The target is a bacterial protein annotated as an antibiotic biosynthesis monooxygenase. Its binding site lies where helices meet strands and combines a hydrophobic patch with several acidic side chains. The binder is a 121-residue nanobody.

Target sequence: MSNALTWIVLMSVRDGELDNARTLMREMVESTQAEPGTLAYEWFLTEDSSTCHLYERYADSDAAMVHIGTFGQKYAERFMGCFEPTNVHVYGEPSAEARTALDEFDATYFGTFGGFFR

Starting nanobody: QVQLVESGGGLVQAGGSLRLSCTASGYFFGRLIEAWYRQAPGKERELVAAITEDGSTEYADSVKGRFTISRDNTKNTVSLQMDSLKPEDTAVYYCNALMLKFVGSREVEFWGQGTQVTVSS

In silico complex, binder last:
Amino acid sequence: MSNALTWIVLMSVRDGELDNARTLMREMVESTQAEPGTLAYEWFLTEDSSTCHLYERYADSDAAMVHIGTFGQKYAERFMGCFEPTNVHVYGEPSAEARTALDEFDATYFGTFGGFFR
Amino acid sequence: QVQLVESGGGLVQAGGSLRLSCTASGYFFGRLIEAWYRQAPGKERELVAAITEDGSTEYADSVKGRFTISRDNTKNTVSLQMDSLKPEDTAVYYCNALMLKFVGSREVEFWGQGTQVTVSS
């Protein structure tokens, strides 16, 4: 059984915004490291720096809501200035509250089909 | 879910003033245009004033020099100062916002429920 909630944000880096994106990413990583329920928070960039994927894993929906709240309060507008999101793919079974919040991010949901996480 | 909540409407004598306020709540990812519209009985809803992301403003000819739109981003509010009010300003005033959704930078329009402004002779 897993209450864990995982998602990936697929996005492009806006023209001319790479330095700002790097600064913002570092701030968000530092903020997120303080969240006890965040299990993974990894940013990946293509070689030409045009495309960025952000992988996130939360112990449960309550942990995810902590992160979402901080993002909305502190980072959302700067984030949209640096990145253009193209997809948000959510894996697991979010609570009703988490799903309501993730719907605002235009999320596509994938329920557990099988497998494991160590 | 973005919600827009208006306040400040009411009854006022011609020549008087009112200040309307609209507060945005919920998750939003950019405020492109914030505006006030009004609709008098039997008429179409019309733009009164708008303010863009960069602070540029636009006003209907009928209110220029009398109304001032302003924005306070720290409180997520937009206000309409209405001075030198006339009976023809009587209408329901609606807060309106064009905001970005997260994926694809889609623009989505939100409306408040409206507030009545009545200007008596």

Residues are numbered sequentially along each chain, without an antibody numbering scheme. Initially, binder F102 in CDR3 sits among target V9, F71, F79, M80, P85, V88 and F105, while binder Y27 and F29 in CDR1 rest against the helices. Each mutant is built on the best design so far, called the template, and every swap is in the binder. All structures and outcomes are computed predictions, not laboratory measurements.

## F29L+E107L

For the F29L+E107L mutant, predicted affinity declines. Binder F29 lies against target F71, M80, E104 and F105, whereas E107 in CDR3 has no stable partner. The mutant cannot be placed reliably, so its contacts do not reveal which swap is responsible.

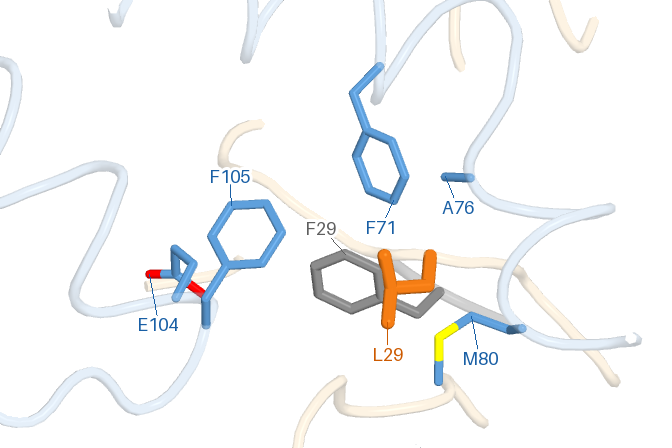
F29L beside target F71, M80 and F105, with the old side chain gray, the new one orange and target residues blue. In every panel, a dashed line is a polar contact in that particular model; only those that persist from model to model count as bonds in the text.

## V103F+S105L

Following V103F+S105L, the target is expected to be bound far less well than by the template. In CDR3, V103 contacts target T86, N87 and D106, and binder S105 hydrogen-bonds to target R14. No dependable pose emerges, but leucine lacks serine's hydroxyl, and the two larger side chains may crowd the target strand.

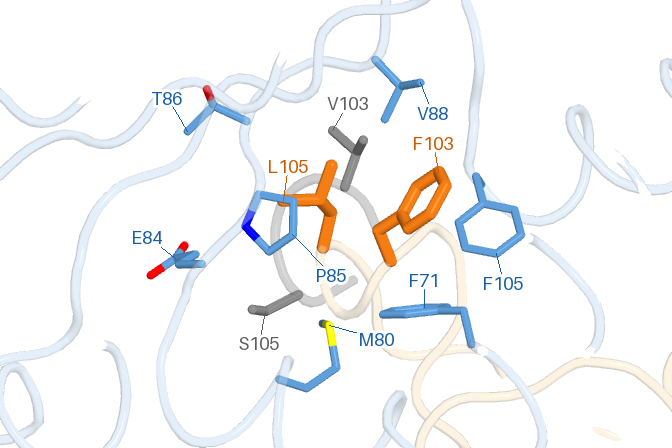
V103F+S105L laid onto the template's pose, near target E84, P85 and T86.

## F28D+F102L

In the modelled complex, F28D+F102L binds far less favorably than the template. F28 in CDR1 only grazes target A76 and E77, while binder F102 occupies the hydrophobic patch. Leucine may underfill that patch, and aspartate may repel target E77, although the mutant's position is too uncertain to confirm either idea.

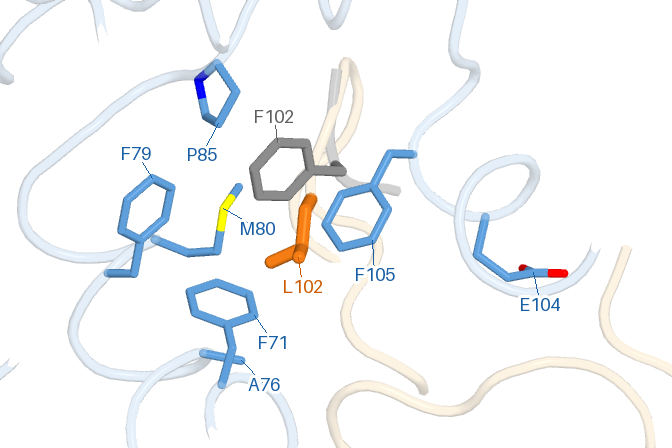
F102L among target F71, F79, M80 and F105.

## Y27W+K101R

Following Y27W+K101R, the complex shows essentially unchanged predicted binding. Binder Y27 rests on target I68, A101 and E104, whereas tryptophan merely brushes E104. In CDR3, arginine keeps the lysine's salt bridge to target E104 and adds one to D106. Gain and loss may cancel, and neither swap is kept.

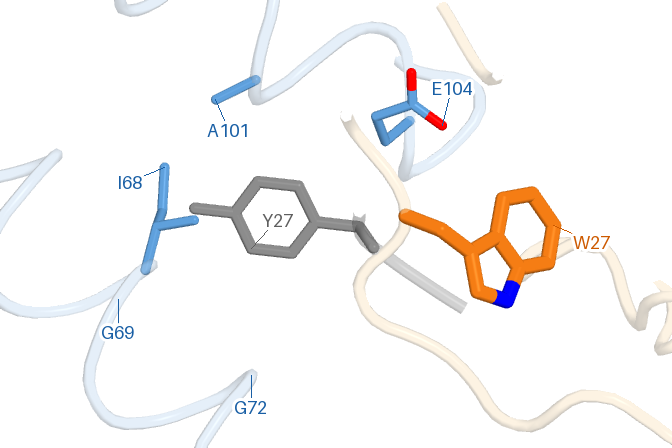
Y27W beside target I68, A101 and E104.

## Y27N+F102V

Y27N+F102V is predicted to reduce affinity sharply relative to the template. Both swaps replace an aromatic ring with a short side chain, one beside target I68 and A101 and the other in the hydrophobic patch. Lost packing is a plausible cause, but the prediction settles on no clear binding mode.

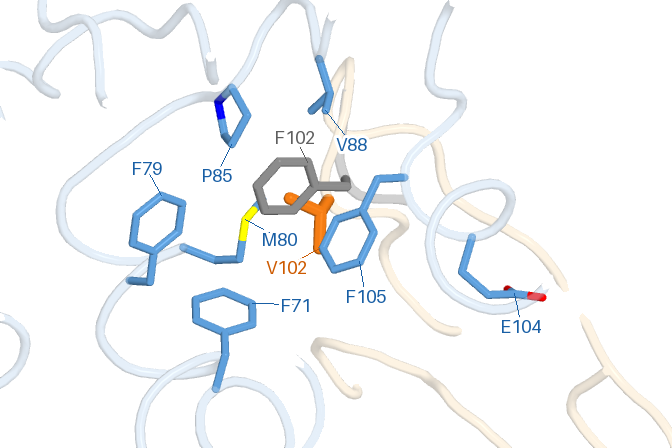
F102V among target F71, F79, V88 and F105.

## F28E+F102Y

The F28E+F102Y mutant is computed to engage the target far less strongly than the template does. Its placement is unresolved. Tyrosine keeps the ring of binder F102 but brings a hydroxyl into nonpolar surroundings, where burial could be costly. Glutamate at binder position 28 may also sit poorly near target E77.

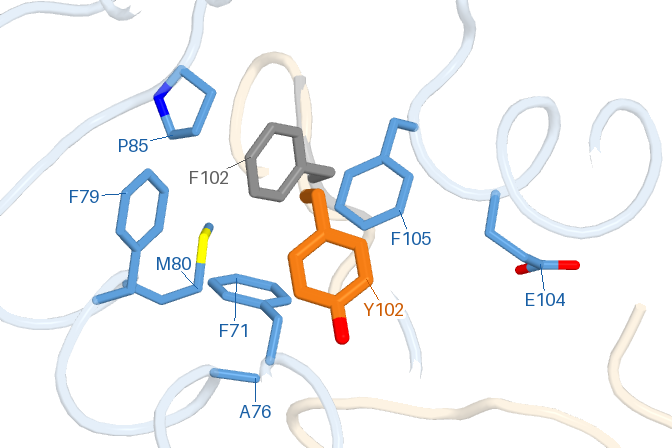
F102Y near target F71, F79, M80 and P85.

## F102W+S105Y

For F102W+S105Y, predicted affinity falls steeply. Tryptophan may be too large for the space between target F79, M80 and V88, and tyrosine may not reproduce the serine's hydrogen bond to target R14. Without a trustworthy pose, both explanations remain inferences.

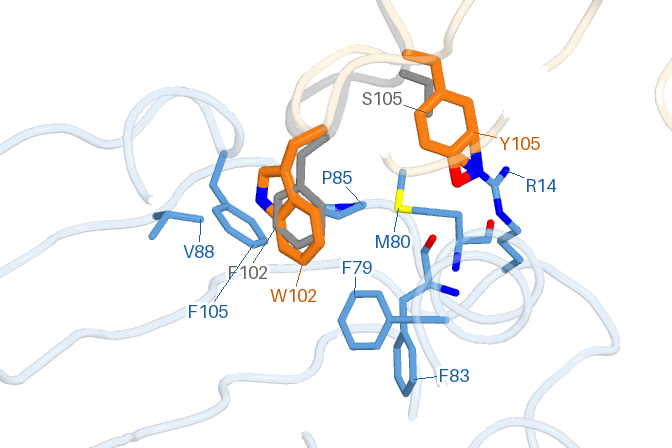
F102W+S105Y with target R14, F79, M80 and V88.

## G30L+G104H

Following G30L+G104H, the target is predicted to be bound better than by the template. H104 in CDR3 retains the glycine's backbone hydrogen bond with target P85 and adds packing against T86. L30 in CDR1 finds no stable partner, though nearby contacts shift, with binder Y27 trading target I68 for D103. The extra strand contact may explain the gain, as may stiffer loops after the loss of two glycines. Both swaps enter the template.

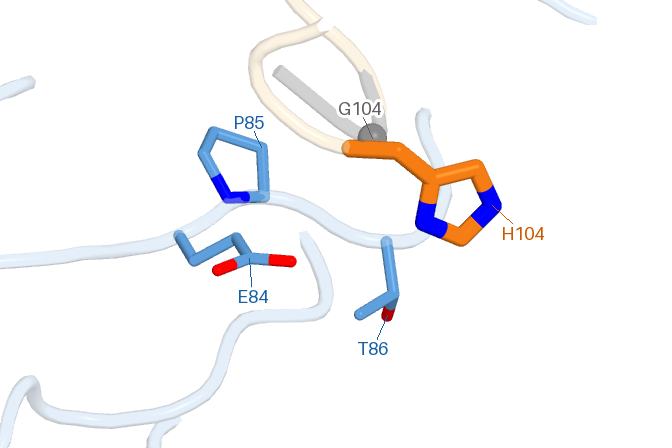
G104H alongside target E84, P85 and T86.

## Y27W+F29L

In the modelled complex, Y27W+F29L binds about as favorably as the new template. Binder L29 reaches the same target residues as the phenylalanine: F71, A76, M80 and F105. Binder W27 spreads over target I68, A101, E104 and F105, where tyrosine meets D103 and E104. Hydrophobic coverage appears to be preserved, and the template stays as it is.

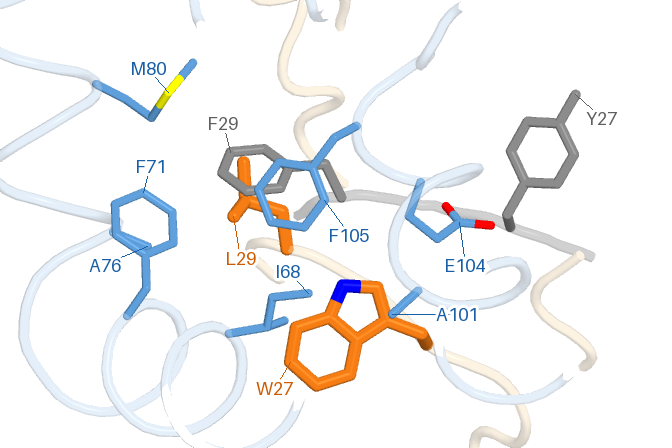
Y27W+F29L against target I68, F71, M80 and F105.

## F28I+S105G

Following F28I+S105G, the complex shows little change in computed binding. Binder position 28 gives up only a glancing contact with target E104. Glycine removes the hydrogen bond to target R14, suggesting that this bond is dispensable or offset by new packing from binder Y27 and L30. The swaps are not retained.

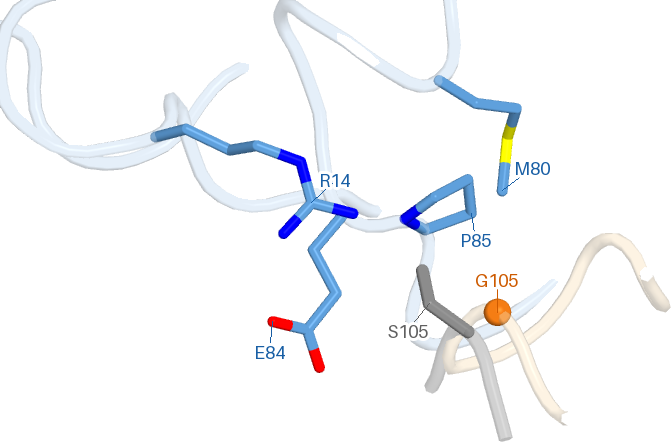
S105G near target R14, M80 and E84.

## V103D+S105G

V103D+S105G is predicted to roughly preserve the template's affinity. The aspartate loses valine's packing against target T86 and N87 but keeps the backbone hydrogen bond to target D106, while glycine barely reaches target R14. The backbone may therefore matter more than the valine side chain at binder position 103. The template is unchanged.

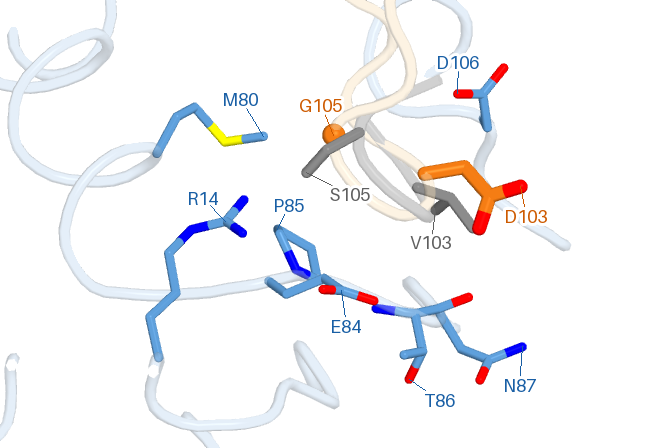
V103D+S105G with target R14, T86, N87 and D106.

## Y27M+F102L

The Y27M+F102L mutant is expected to engage the target far more weakly than the template does. It removes one ring beside target D103 and E104 and another from the hydrophobic patch, and no reliable pose results. A second large loss involving F102L suggests that leucine is a poor substitute, although neither mutant isolates it.

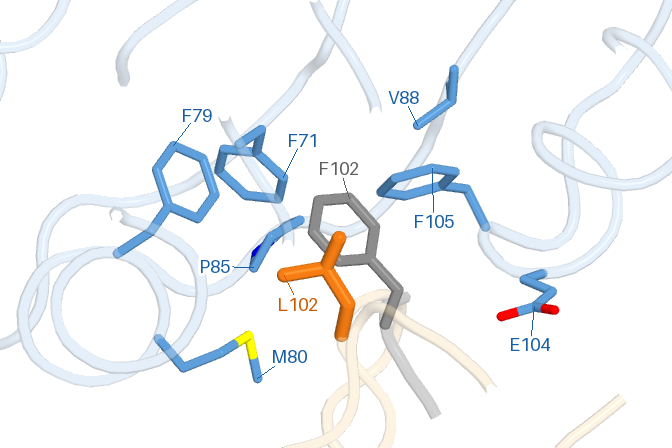
F102L surrounded by target F79, M80, P85 and V88.

## F29L+E53S

For F29L+E53S, predicted affinity improves greatly. E53 in CDR2 lies near target E77, so neutral serine plausibly relieves repulsion between like charges without making a contact itself. Binder L29 leaves the surface that the phenylalanine covers, target F71, A76, M80 and F105, and binder F28 now occupies it. Binder Y27 also gains packing against target M65, I68 and A101. Charge relief and CDR1 rearrangement could both contribute, and both swaps join the template.

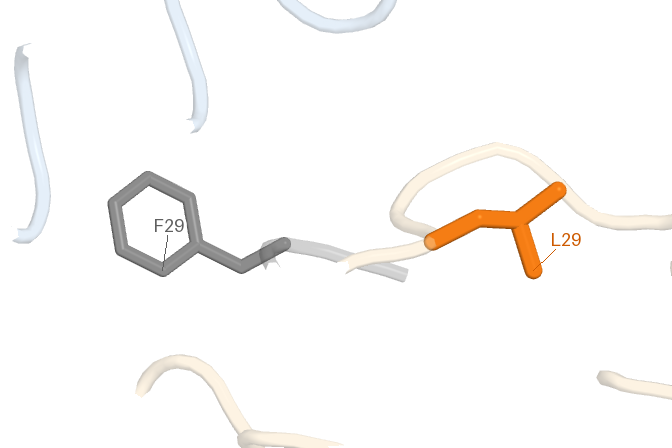
F29L, with the old binder laid onto the new pose and no target residue close enough to draw.

## E34D+E107L

Following E34D+E107L, the target is predicted to be bound far worse than by the new template. Neither position 34 in CDR1 nor 107 in CDR3 steadily touches the target before or after, so direct contacts do not explain the result. The effect may be indirect, since binder F28 loses target F71 and A76, and binder Y27 loses its backbone hydrogen bond to target E104.

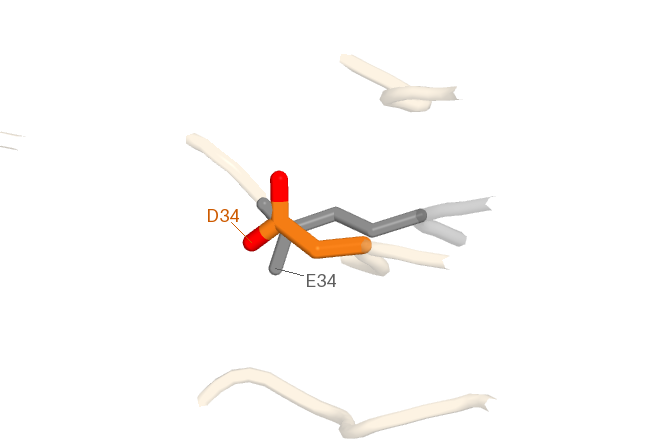
E34D, with no target residue near enough to be shown.

## Y27G+R106S

In the modelled complex, Y27G+R106S binds much less favorably than the template. Binder Y27 spans target M65, I68, A101 and E104, and glycine leaves only a faint contact with the last. In CDR3, serine abolishes the arginine's salt bridge to target D106. Either loss could matter.

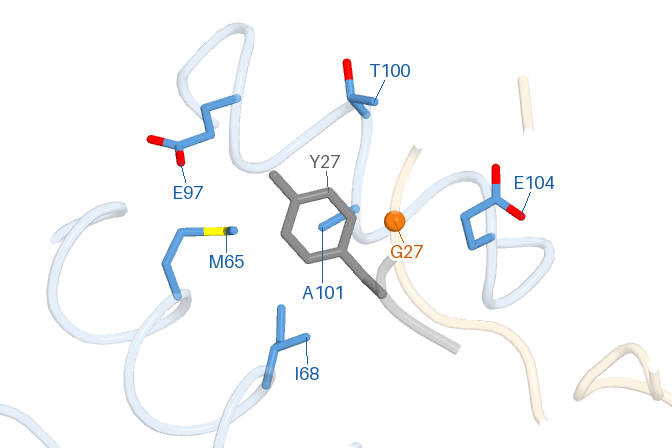
Y27G facing target M65, I68, A101 and E104.

## Y27M+H104S

Following Y27M+H104S, the complex shows severely impaired predicted binding. Methionine only skims target M65, A101 and E104, suggesting that a flexible chain cannot replace the flat ring. Serine keeps the backbone bond with target P85 but lacks histidine's packing against T86. The salt bridge from binder R106 to target D106 also disappears.

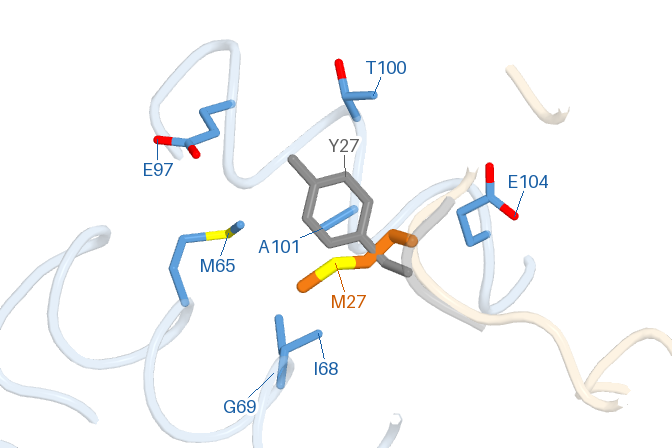
Y27M beside target M65, I68, A101 and E104.

## L30G+F102Y

L30G+F102Y is predicted to reduce affinity greatly compared with the template. Binder L30 by now rests on target A76, E77 and M80, whereas glycine makes only a backbone hydrogen bond to target E104. The pose shifts, and binder Y102 loses target V9, F79, P85 and V88. This fits a hydroxyl being unwelcome in the patch, though removing the leucine may also drive the movement.

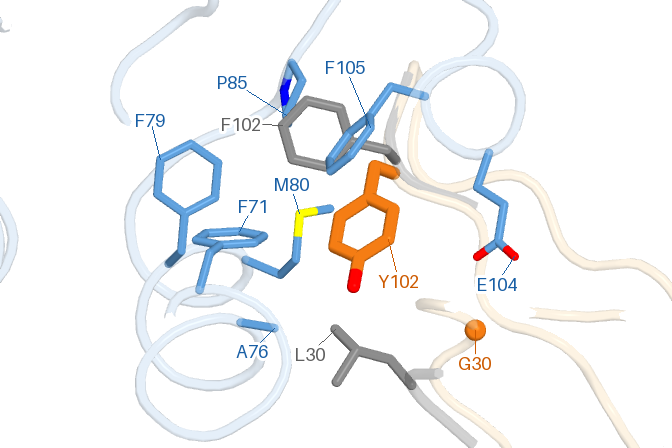
L30G+F102Y near target F71, A76, M80 and F105.

## Y27N+R106H

The Y27N+R106H mutant is computed to engage the target much less strongly than the template does. Asparagine scarcely touches target E104, and neighboring binder F28 loses target F71, A76 and M80. Histidine, shorter than arginine and mostly uncharged at neutral pH, does not maintain the salt bridge to target D106. Both loops appear to lose support.

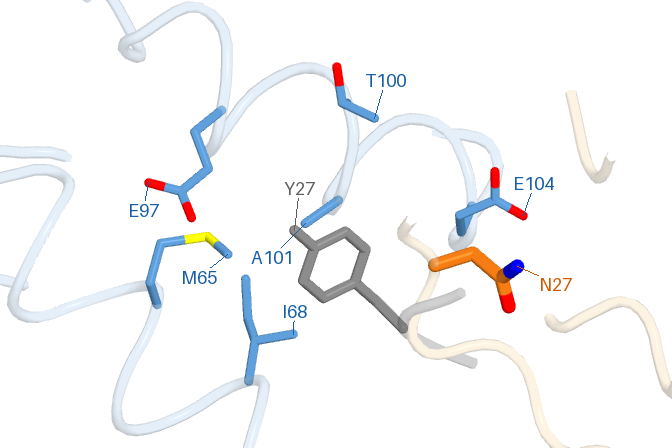
Y27N opposite target M65, I68, A101 and E104.

## The preferred interface

The best design carries F29L+G30L+E53S+G104H and is predicted to bind far better than the starting nanobody, with a confidently modelled interface.

Final nanobody: QVQLVESGGGLVQAGGSLRLSCTASGYFLLRLIEAWYRQAPGKERELVAAITSDGSTEYADSVKGRFTISRDNTKNTVSLQMDSLKPEDTAVYYCNALMLKFVHSREVEFWGQGTQVTVSS

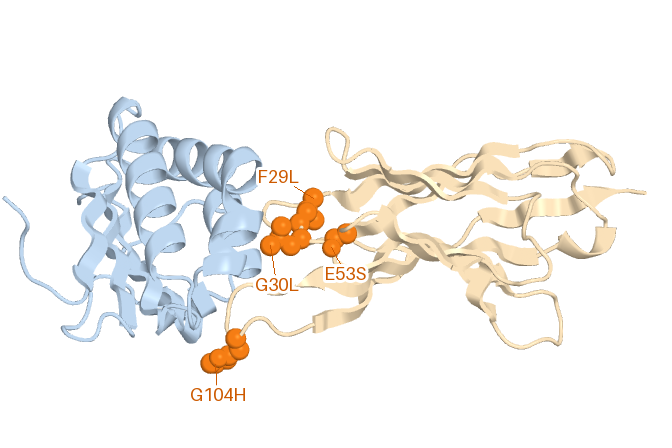
The whole final complex, with the target pale blue, the binder pale orange and side chains that differ from the start as orange spheres.

Because all swaps come in pairs, preferences at single positions are inferred. The predictions most consistently favor phenylalanine at binder position 102, filling the patch around target F71, F79, M80 and V88. Every mutant with a smaller, larger or more polar residue there fares far worse. On the helices, they favor an aromatic ring at binder position 27, where tryptophan is tolerated in earlier templates, supported in the final pose by hydrophobic F28 and L30.

In CDR3, the favored design makes backbone hydrogen bonds through positions 103 and 104, lays H104 against target T86, and directs positively charged K101 and R106 toward target D106. It also has a neutral residue at binder position 53 in place of an acid near target E77. The predictions argue against enlarging binder positions 103 and 105 together, and against assuming that residues without target contacts, such as binder E34 and E107, are free to change.